The target is deoxycytidylate deaminase, an enzyme that converts dCMP to dUMP. Its site consists of two helical stretches and nearby loops, with hydrophobic patches bordered by polar and charged groups. The binder is an 83-residue minibinder that meets it mainly through helices 3 and 4.

Target sequence: MTLAVRPDWDTWAMGIAQAVSTRGDCTRRQVGAVLLDGAHRVIGCGYNGGPRGGESCLAGECPRGRHYRYGEPHAYSVPERESDRVEWTPGRCACGRPWPCPEAVAPGSSYDTGPGMCVAVHAEMNALLDVSDRSRLVGATMYITEQPCGGCLKILKNTEIQTFVWPGGRIG

Starting binder: GRHGRKMNKKLVKKLLKDLEEEAEKLPPEARKELRRIIEEMKANVDDPYRFYTLMFQAFFIIAEHGPDDELKQLINQFLDVYQ

Computed backbone of the complex, before any changes:
């Protein structure tokens, strides 16, 4: 007979963040984040998503996410580095044009500026916005399903959040 | 969640003014970009989700160029806007 073992708080919270990530509104990345206070209560969560009532990447309303090889919906996680560039495959773009689509945005293009700009707000930023009272951030831990970028970390470190946890990394 | 909250118009006005002041302290290219974003924020005060998206773009610029104390104060002001 095997007794059930409760996960530790980090494992449990990361499981919540991963469940949240399944709602990610992006054809390329699905990220989730959750904030726990010092008593391990969930005080906010968020996934990457476009504007509510506006552009939705999964509805084809994001220039960056609209153009991918047809028949490969799970290949949305295009590598960010040039060395990881996806090989040419005959077929169609999701927009109906032959592949390679002249409108497709190359891997490594800027998410935040230019014609290939992503319309989605980052998961960690949406989790931050989900907290109803910023005093609850004092001593909080944020769990993120992917490593946050340097810019996101600098923003987050300028809040009262104490600790950040992601697969393979921890600060604080 | 946050989709059920309204932005405090008085706090939004102060936040935008303080963002304009921060933009003037940045290097020329960052200043130009932040000014453009602030104008888009002003045009979208009635669309909270687009306003939030623009605000985080502004934070990315400030985080790369501005002092941490200014960024922390602006973030706290933004978080207070949802009350």
């Amino acid at each position: 007979m095997t007794l059930a073992v409760r996960p530790d708080w980090d494992t449990w919270a990361m499981g919540i963040a991963q469940a949240v990530s399944t709602r990610g509104d992006c054809t390329r990345r699905q990220v989730g984040a959750v904030l726990l206070d010092g008593a391990h209560r969930v005080i906010g969560c968020g996934y990457n998503g476009g504007p509510r009532g506006g552009e939705s990447c999964l509805a084809g309303e994001c220039p960056r996410g609209r153009h991918y090889r047809y028949g490969e919906p799970h290949a949305y996680s295009v590598p960010e580095r040039e060395s990881d560039r996806v090989e040419w495959t005959p077929g169609r773009c999701a927009c109906g044009r032959p592949w390679p689509c002249p409108e497709a945005v190359a891997p490594g293009s800027s998410y935040d500026t230019g014609p290939g700009m992503c319309v989605a707000v980052h998961a960690e930023m949406n989790a931050l916005l989900d907290v109803s009272d910023r005093s609850r951030l004092v001593g909080a831990t944020m769990y993120i399903t992917e490593q946050p970028c340097g810019g996101c970390l600098k923003i987050l470190k300028n809040t009262e959040i104490q600790t950040f946890v992601w697969p393979g990394g921890r600060i604080g | 969640g946050r989709h059920g909250r309204k932005m405090n118009k008085k706090l939004v006005k102060k936040l935008l003014k303080d963002l304009e002041e921060e933009a003037e302290k940045l290097p020329p290219e960052a200043r130009k970009e932040l000014r453009r974003i602030i104008e888009e924020m002003k045009a979208n005060v009635d669309d909270p989700y687009r306003f939030y998206t623009l605000m985080f773009q502004a934070f990315f610029i400030i985080a790369e160029h501005g002092p941490d104390d200014e960024l922390k104060q602006l973030i706290n002001q933004f978080l207070d806007v949802y009350q």

Every complex here is a prediction, and effects on binding are computed from those structures, not measured. Each step makes one substitution in the template, the best design so far.

## Step 1: Arg2Asn

What does Arg2Asn do in the binder's N-terminal loop? Predicted binding is about the same. The arginine only grazes the target's Leu129 and Asp130, and the asparagine grazes Leu129 alone. With so little contact, the positive charge appears dispensable. The template stays as it is.

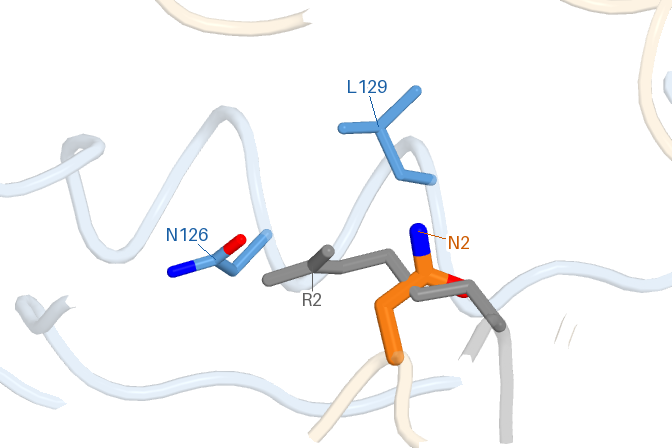
Arg2Asn near the target's Asn126 and Leu129, with the old side chain gray, the new one orange and target residues blue. In every panel, a dashed line is a polar contact in that particular model; some don't hold up in repeat predictions, and the text doesn't count them.

## Step 2: Phe78Tyr

How does Phe78Tyr, in helix 4, affect the complex? Predicted binding is much weaker. The phenylalanine lies against the target's Leu129, whereas the tyrosine holds no consistent contact. New contacts from the binder's Glu33 and Leu79 do not compensate. The added hydroxyl may be hard to accommodate in a hydrophobic setting, and Phe78 is kept.

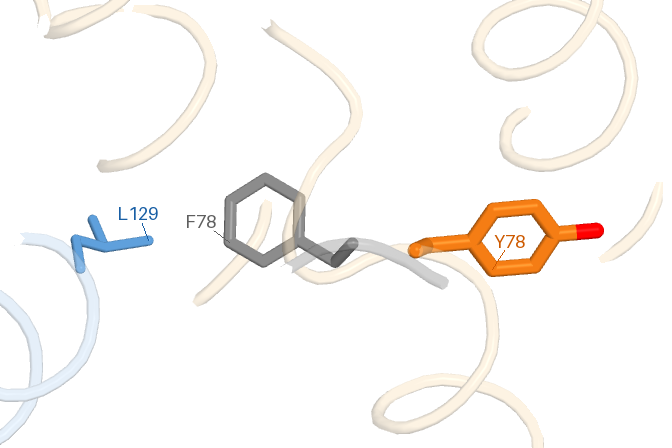
Phe78Tyr beside the target's Leu129.

## Step 3: Leu71Gln

What follows from Leu71Gln, also in helix 4? It greatly weakens predicted binding. Leucine rests against the target's Lys154, whose long hydrocarbon stem can serve as a nonpolar surface. Glutamine hardly reaches it, and the binder's Asn76 and Asp80 lose their packing against the target's Arg134. A polar amide seems a poor replacement, so leucine stays.

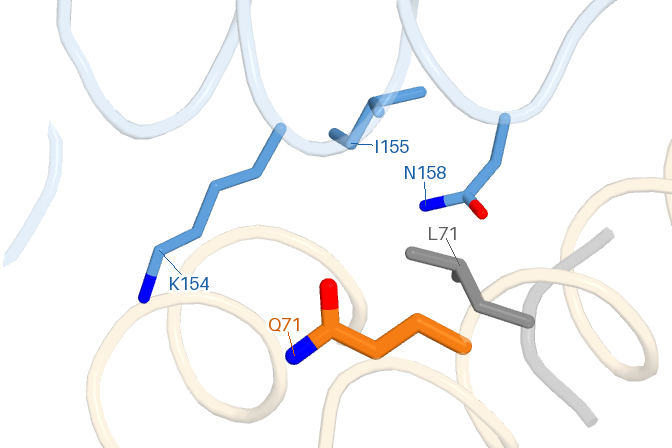
Leu71Gln with the target's Lys154, Ile155 and Asn158.

## Step 4: Lys72Val

How does the design fare with Lys72Val in helix 4? Predicted binding is far weaker. The lysine lies along the target's Asn158 and forms a salt bridge with its Glu160. Valine has neither the reach nor the charge for that bridge, which may explain the loss, but the variant's pose is too uncertain for its contacts to be read. The substitution is dropped.

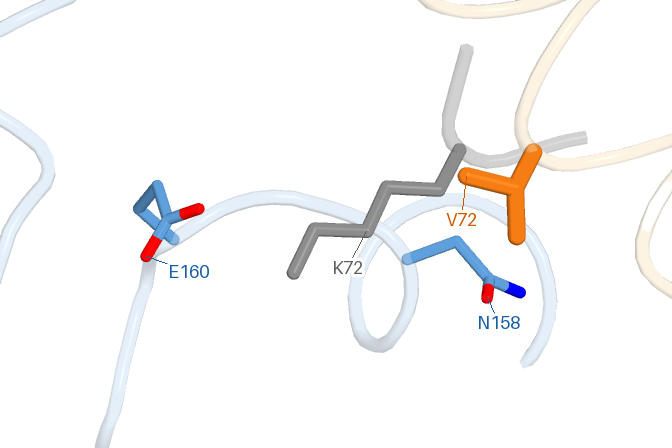
Lys72Val with the target's Asn158 and Glu160.

## Step 5: Phe59Gln

What is the effect of Phe59Gln in helix 3? Predicted binding falls sharply. Both side chains touch the target's Ile155, but glutamine offers a polar amide in place of a broad nonpolar ring, probably a poorer match for isoleucine. The binder's Asn76 and Asp80 also stop packing against the target's Arg134. The template retains Phe59.

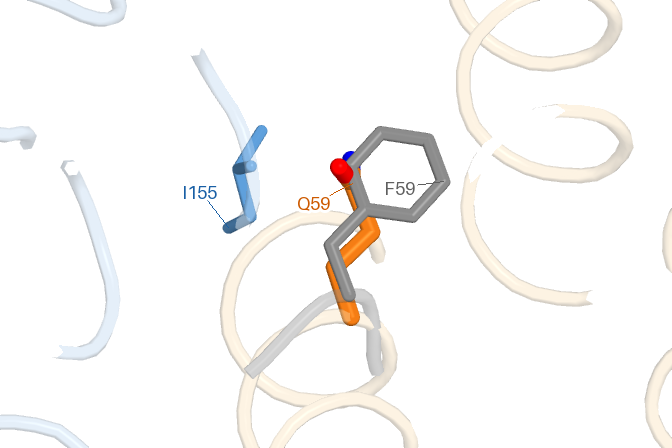
Phe59Gln beside the target's Ile155.

## Step 6: Asn76Gln

What happens with Asn76Gln in helix 4? Predicted binding is weaker. Asparagine packs against the target's Arg134, and the longer glutamine hydrogen-bonds to it, but the binder's Asp80 loses its own packing on that arginine. The new bond may come at the expense of the neighbor's fit. Asn76 remains.

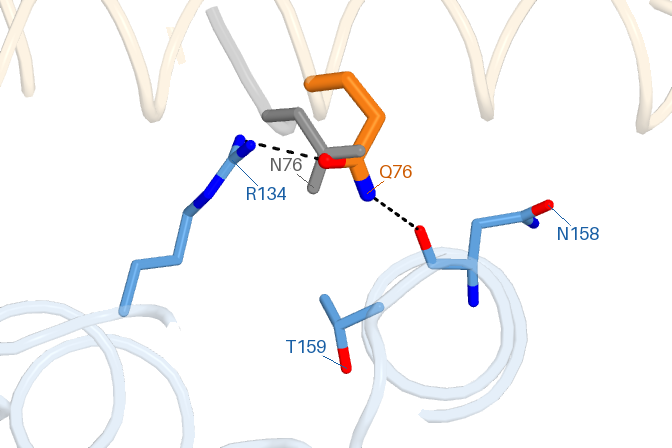
Asn76Gln with the target's Arg134, Asn158 and Thr159.

## Step 7: Leu79Lys

What does Leu79Lys do to helix 4's fit? Predicted binding becomes much weaker. Leucine sits against the target's Leu128 and Arg134. Lysine instead lies against the target's Asn158 and hydrogen-bonds to its backbone, while the binder gains contacts elsewhere and loses packing on Arg134. A positive charge likely suits neither a leucine nor an arginine as a neighbor. Leu79 is kept.

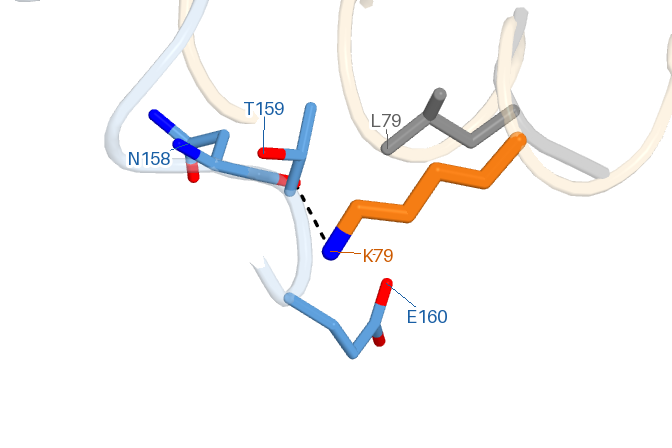
Leu79Lys with the target's Asn158, Thr159 and Glu160, the old binder overlaid on the new pose.

## Step 8: Leu71Ser

How does Leu71Ser compare with the template? Its predicted binding is far weaker. Where leucine leans on the target's Lys154, the small serine only brushes the target's Asn158. The binder's Asp68 loses its salt bridge to Lys154, and packing on the target's Arg134 thins. Leucine's bulk may help seat the whole of helix 4, and it stays.

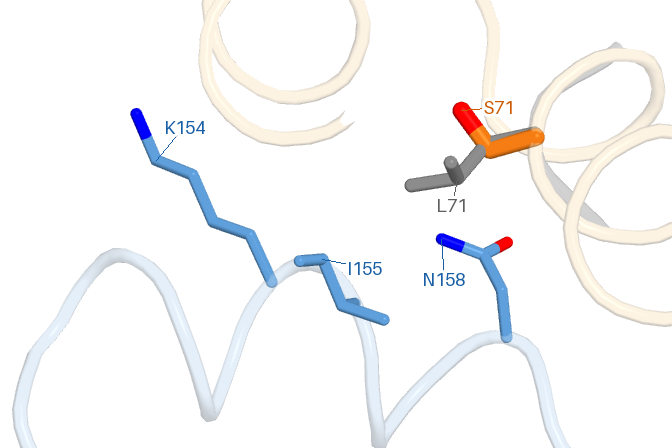
Leu71Ser with the target's Lys154, Ile155 and Asn158.

## Step 9: Asn76Gly

What comes of Asn76Gly? Predicted binding is essentially unchanged. Asparagine's packing against the target's Arg134 dwindles to a faint touch with glycine, so it apparently contributes little. This suggests that glutamine's difficulty in step 6 lies in what it adds. Without a gain, the template keeps Asn76.

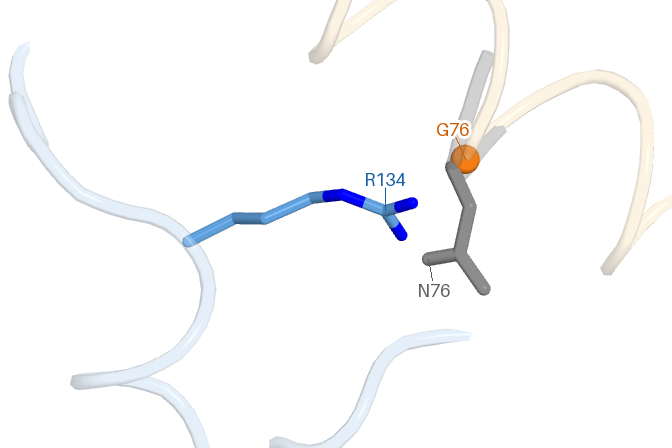
Asn76Gly beside the target's Arg134.

## Step 10: Tyr49Phe

How does Tyr49Phe, in helix 3, change matters? It leaves predicted binding about level. Tyrosine lies on Pro51 and Arg52 in a target loop, and phenylalanine lies on Gly50 and Pro51 of the same loop. Either ring can cover the proline, so the hydroxyl seems unnecessary in this template. Tyr49 is carried forward.

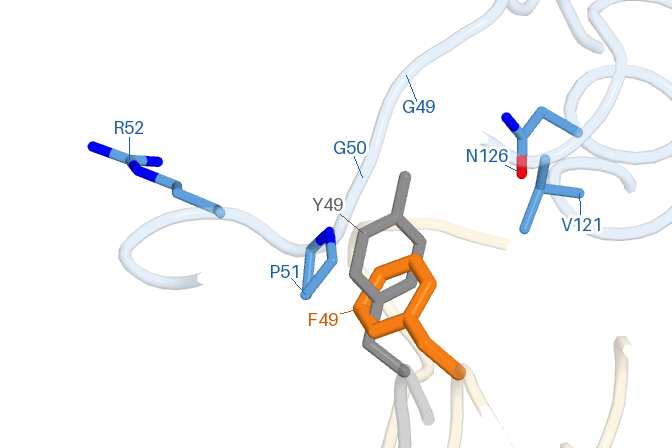
Tyr49Phe with the target's Gly49 to Arg52, Val121 and Asn126.

## Step 11: Leu71Val

What is the result of Leu71Val? Predicted binding is much weaker. Valine packs against the target's Asn158 in place of Lys154, and the binder's Asp80 loses packing on the target's Arg134. Being hydrophobic is apparently not enough here, since valine is shorter than leucine and less at home in a helix. The template is unchanged.

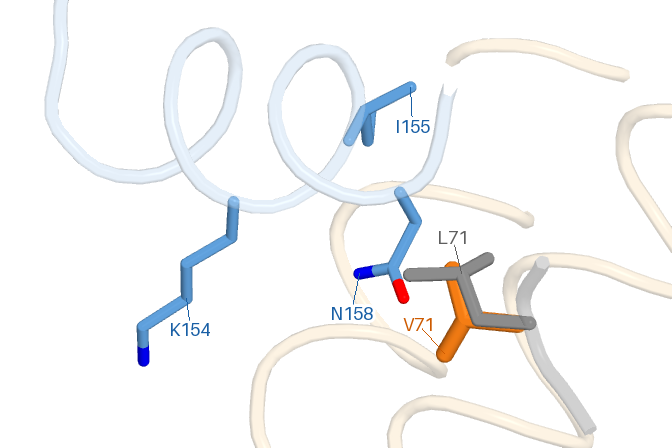
Leu71Val with the target's Lys154, Ile155 and Asn158.

## Step 12: Ala63Thr

What does Ala63Thr bring to helix 3? Predicted binding hardly moves. Alanine packs against the target's Lys154 and hydrogen-bonds to it through its own backbone. Threonine keeps the packing without the bond, which suggests that the position has room for a slightly larger side chain. Ala63 stays.

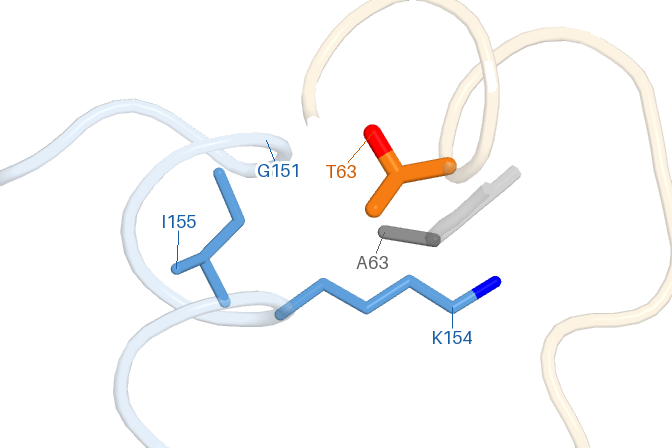
Ala63Thr with the target's Gly151, Lys154 and Ile155.

## Step 13: Leu71Arg

How does the complex respond to Leu71Arg? Predicted binding drops steeply. Leucine's packing on the target's Lys154 gives way to a close, probably repulsive approach of two positive charges. The binder also loses the salt bridges from its Asp68 to Lys154 and from its Arg50 to the target's Glu55. Taken together, the variants at 71 suggest a need for leucine's size and nonpolar shape, and it is retained.

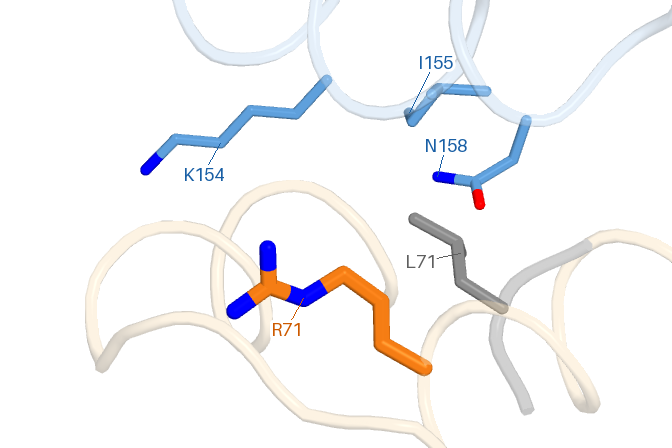
Leu71Arg with the target's Lys154, Ile155 and Asn158.

## Step 14: Arg5His

What does Arg5His do in the N-terminal loop? It makes predicted binding weaker. Arginine hydrogen-bonds to the backbone of the target's Leu129 and Val131, while histidine finds no lasting contact, presumably for lack of reach. The binder's Tyr49, Tyr52 and Asn76 each lose a packing contact as well. Arg5 remains in the template.

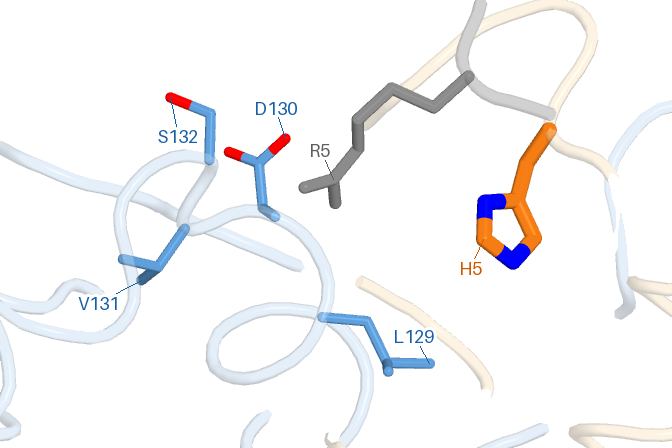
Arg5His with the target's Leu129, Asp130, Val131 and Ser132.

## Step 15: Lys72Arg

What follows from Lys72Arg? Predicted binding is stronger. Like lysine, arginine packs along the target's Asn158 and pairs with its Glu160, but it also hydrogen-bonds to the backbone of the target's Lys157 and Thr159. Its guanidinium group can donate several hydrogen bonds at once, which likely suits the carbonyls at the end of this target helix. This design becomes the template.

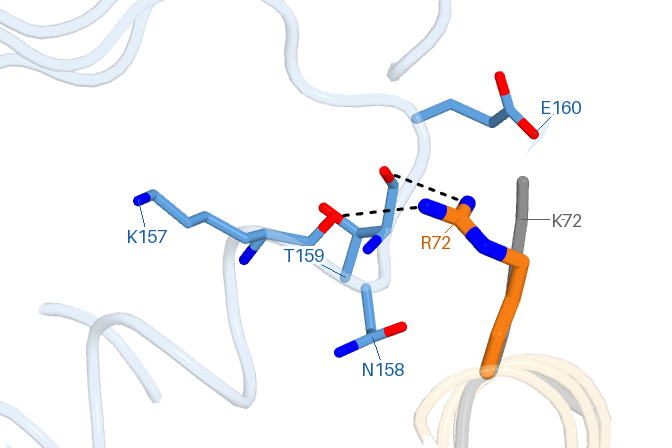
Lys72Arg with the target's Lys157, Asn158, Thr159 and Glu160.

## Step 16: Ile75Val

How does Ile75Val, in helix 4, fare? Predicted binding is weaker. Isoleucine fits against the target's Ile155 and Asn158, whereas valine, one carbon smaller, only skims them and Thr159. The binder's Arg72 loses its bond to the Thr159 backbone, although its Asn76 gains one to the target's Arg134. The extra carbon seems to fill useful space, so Ile75 is kept.

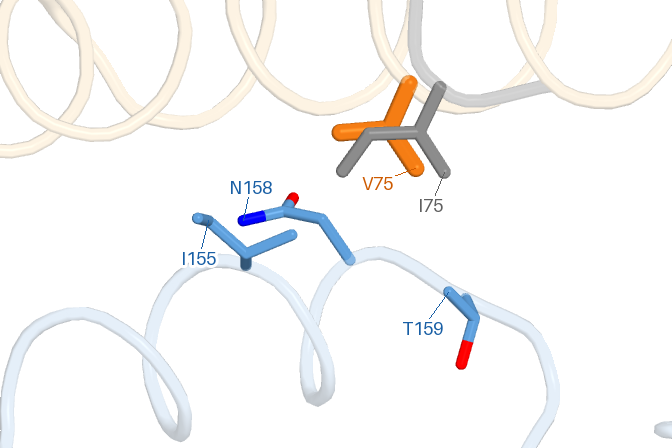
Ile75Val with the target's Ile155, Asn158 and Thr159.

## Step 17: Arg2Asn

What does Arg2Asn do in the template carrying Arg72? Predicted binding shows no real change. Here the binder's Arg2 has no regular partner on the target, and asparagine just brushes the target's Asp130. As in step 1, the position appears peripheral, and the substitution is not adopted.

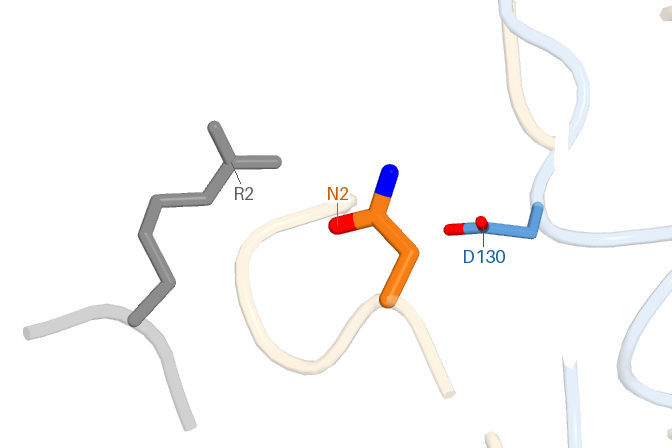
Arg2Asn near the target's Asp130, the old binder overlaid on the new pose.

## Step 18: Tyr52His

What is the effect of Tyr52His in helix 3? It strengthens predicted binding. Tyrosine packs against the target's Val121 and Leu129, and histidine keeps only Leu129, while the binder's His3 gains a hydrogen bond to the target's Asn126. The smaller ring may leave room for that bond, though the contacts do not establish the cause. His52 joins the template.

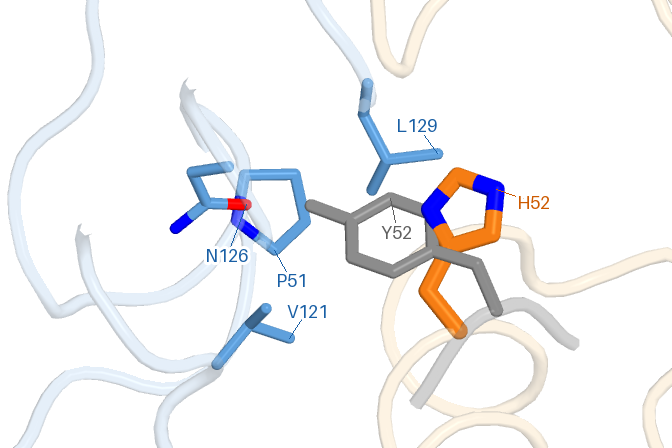
Tyr52His with the target's Pro51, Val121, Asn126 and Leu129.

## What the predictions favor

The best design is Lys72Arg + Tyr52His, with a confidently modelled interface and stronger predicted binding than the starting binder.

Final binder: GRHGRKMNKKLVKKLLKDLEEEAEKLPPEARKELRRIIEEMKANVDDPYRFHTLMFQAFFIIAEHGPDDELRQLINQFLDVYQ

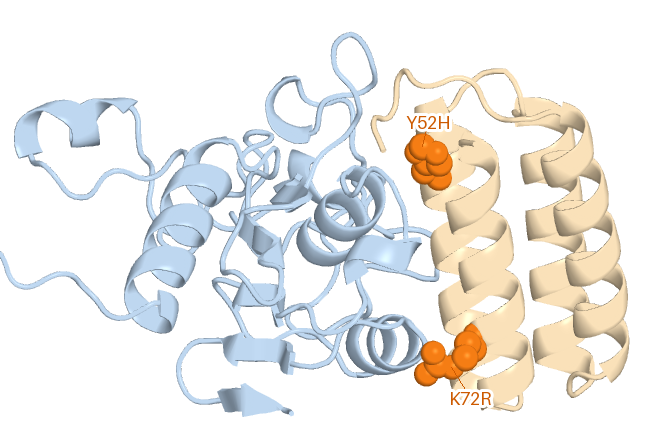
The final complex, with the target pale blue, the binder pale orange and the side chains changed by Lys72Arg + Tyr52His as orange spheres.

The predictions favor well-fitted hydrophobic side chains at the center. The binder's Phe59 and Ile75 cover the target's Ile155, Phe78 meets its Leu129, and Leu79 meets its Leu128 and Arg134. Binder position 71 prefers leucine to every alternative tried, although in the final model it rests on the target's Asn158 instead of Lys154. The binder's Phe56 and Phe60 also lie on hydrophobic target surface, but their importance is untested.

Around this center, the predictions favor long, positive side chains that can reach the target's backbone: arginine at binder position 72, which also pairs with the target's Glu160, and arginine over histidine at 5, though that contact is not evident in the final model. Histidine is preferred to tyrosine at binder position 52. Positions 2, 49 and 63 tolerate the substitutions tried, and 76 accepts glycine but not glutamine.

The changes to avoid, by these predictions, are polar or charged groups at binder positions 59, 71, 78 and 79, shorter side chains at 71, 72 and 75, and a positive charge crowding the target's Lys154.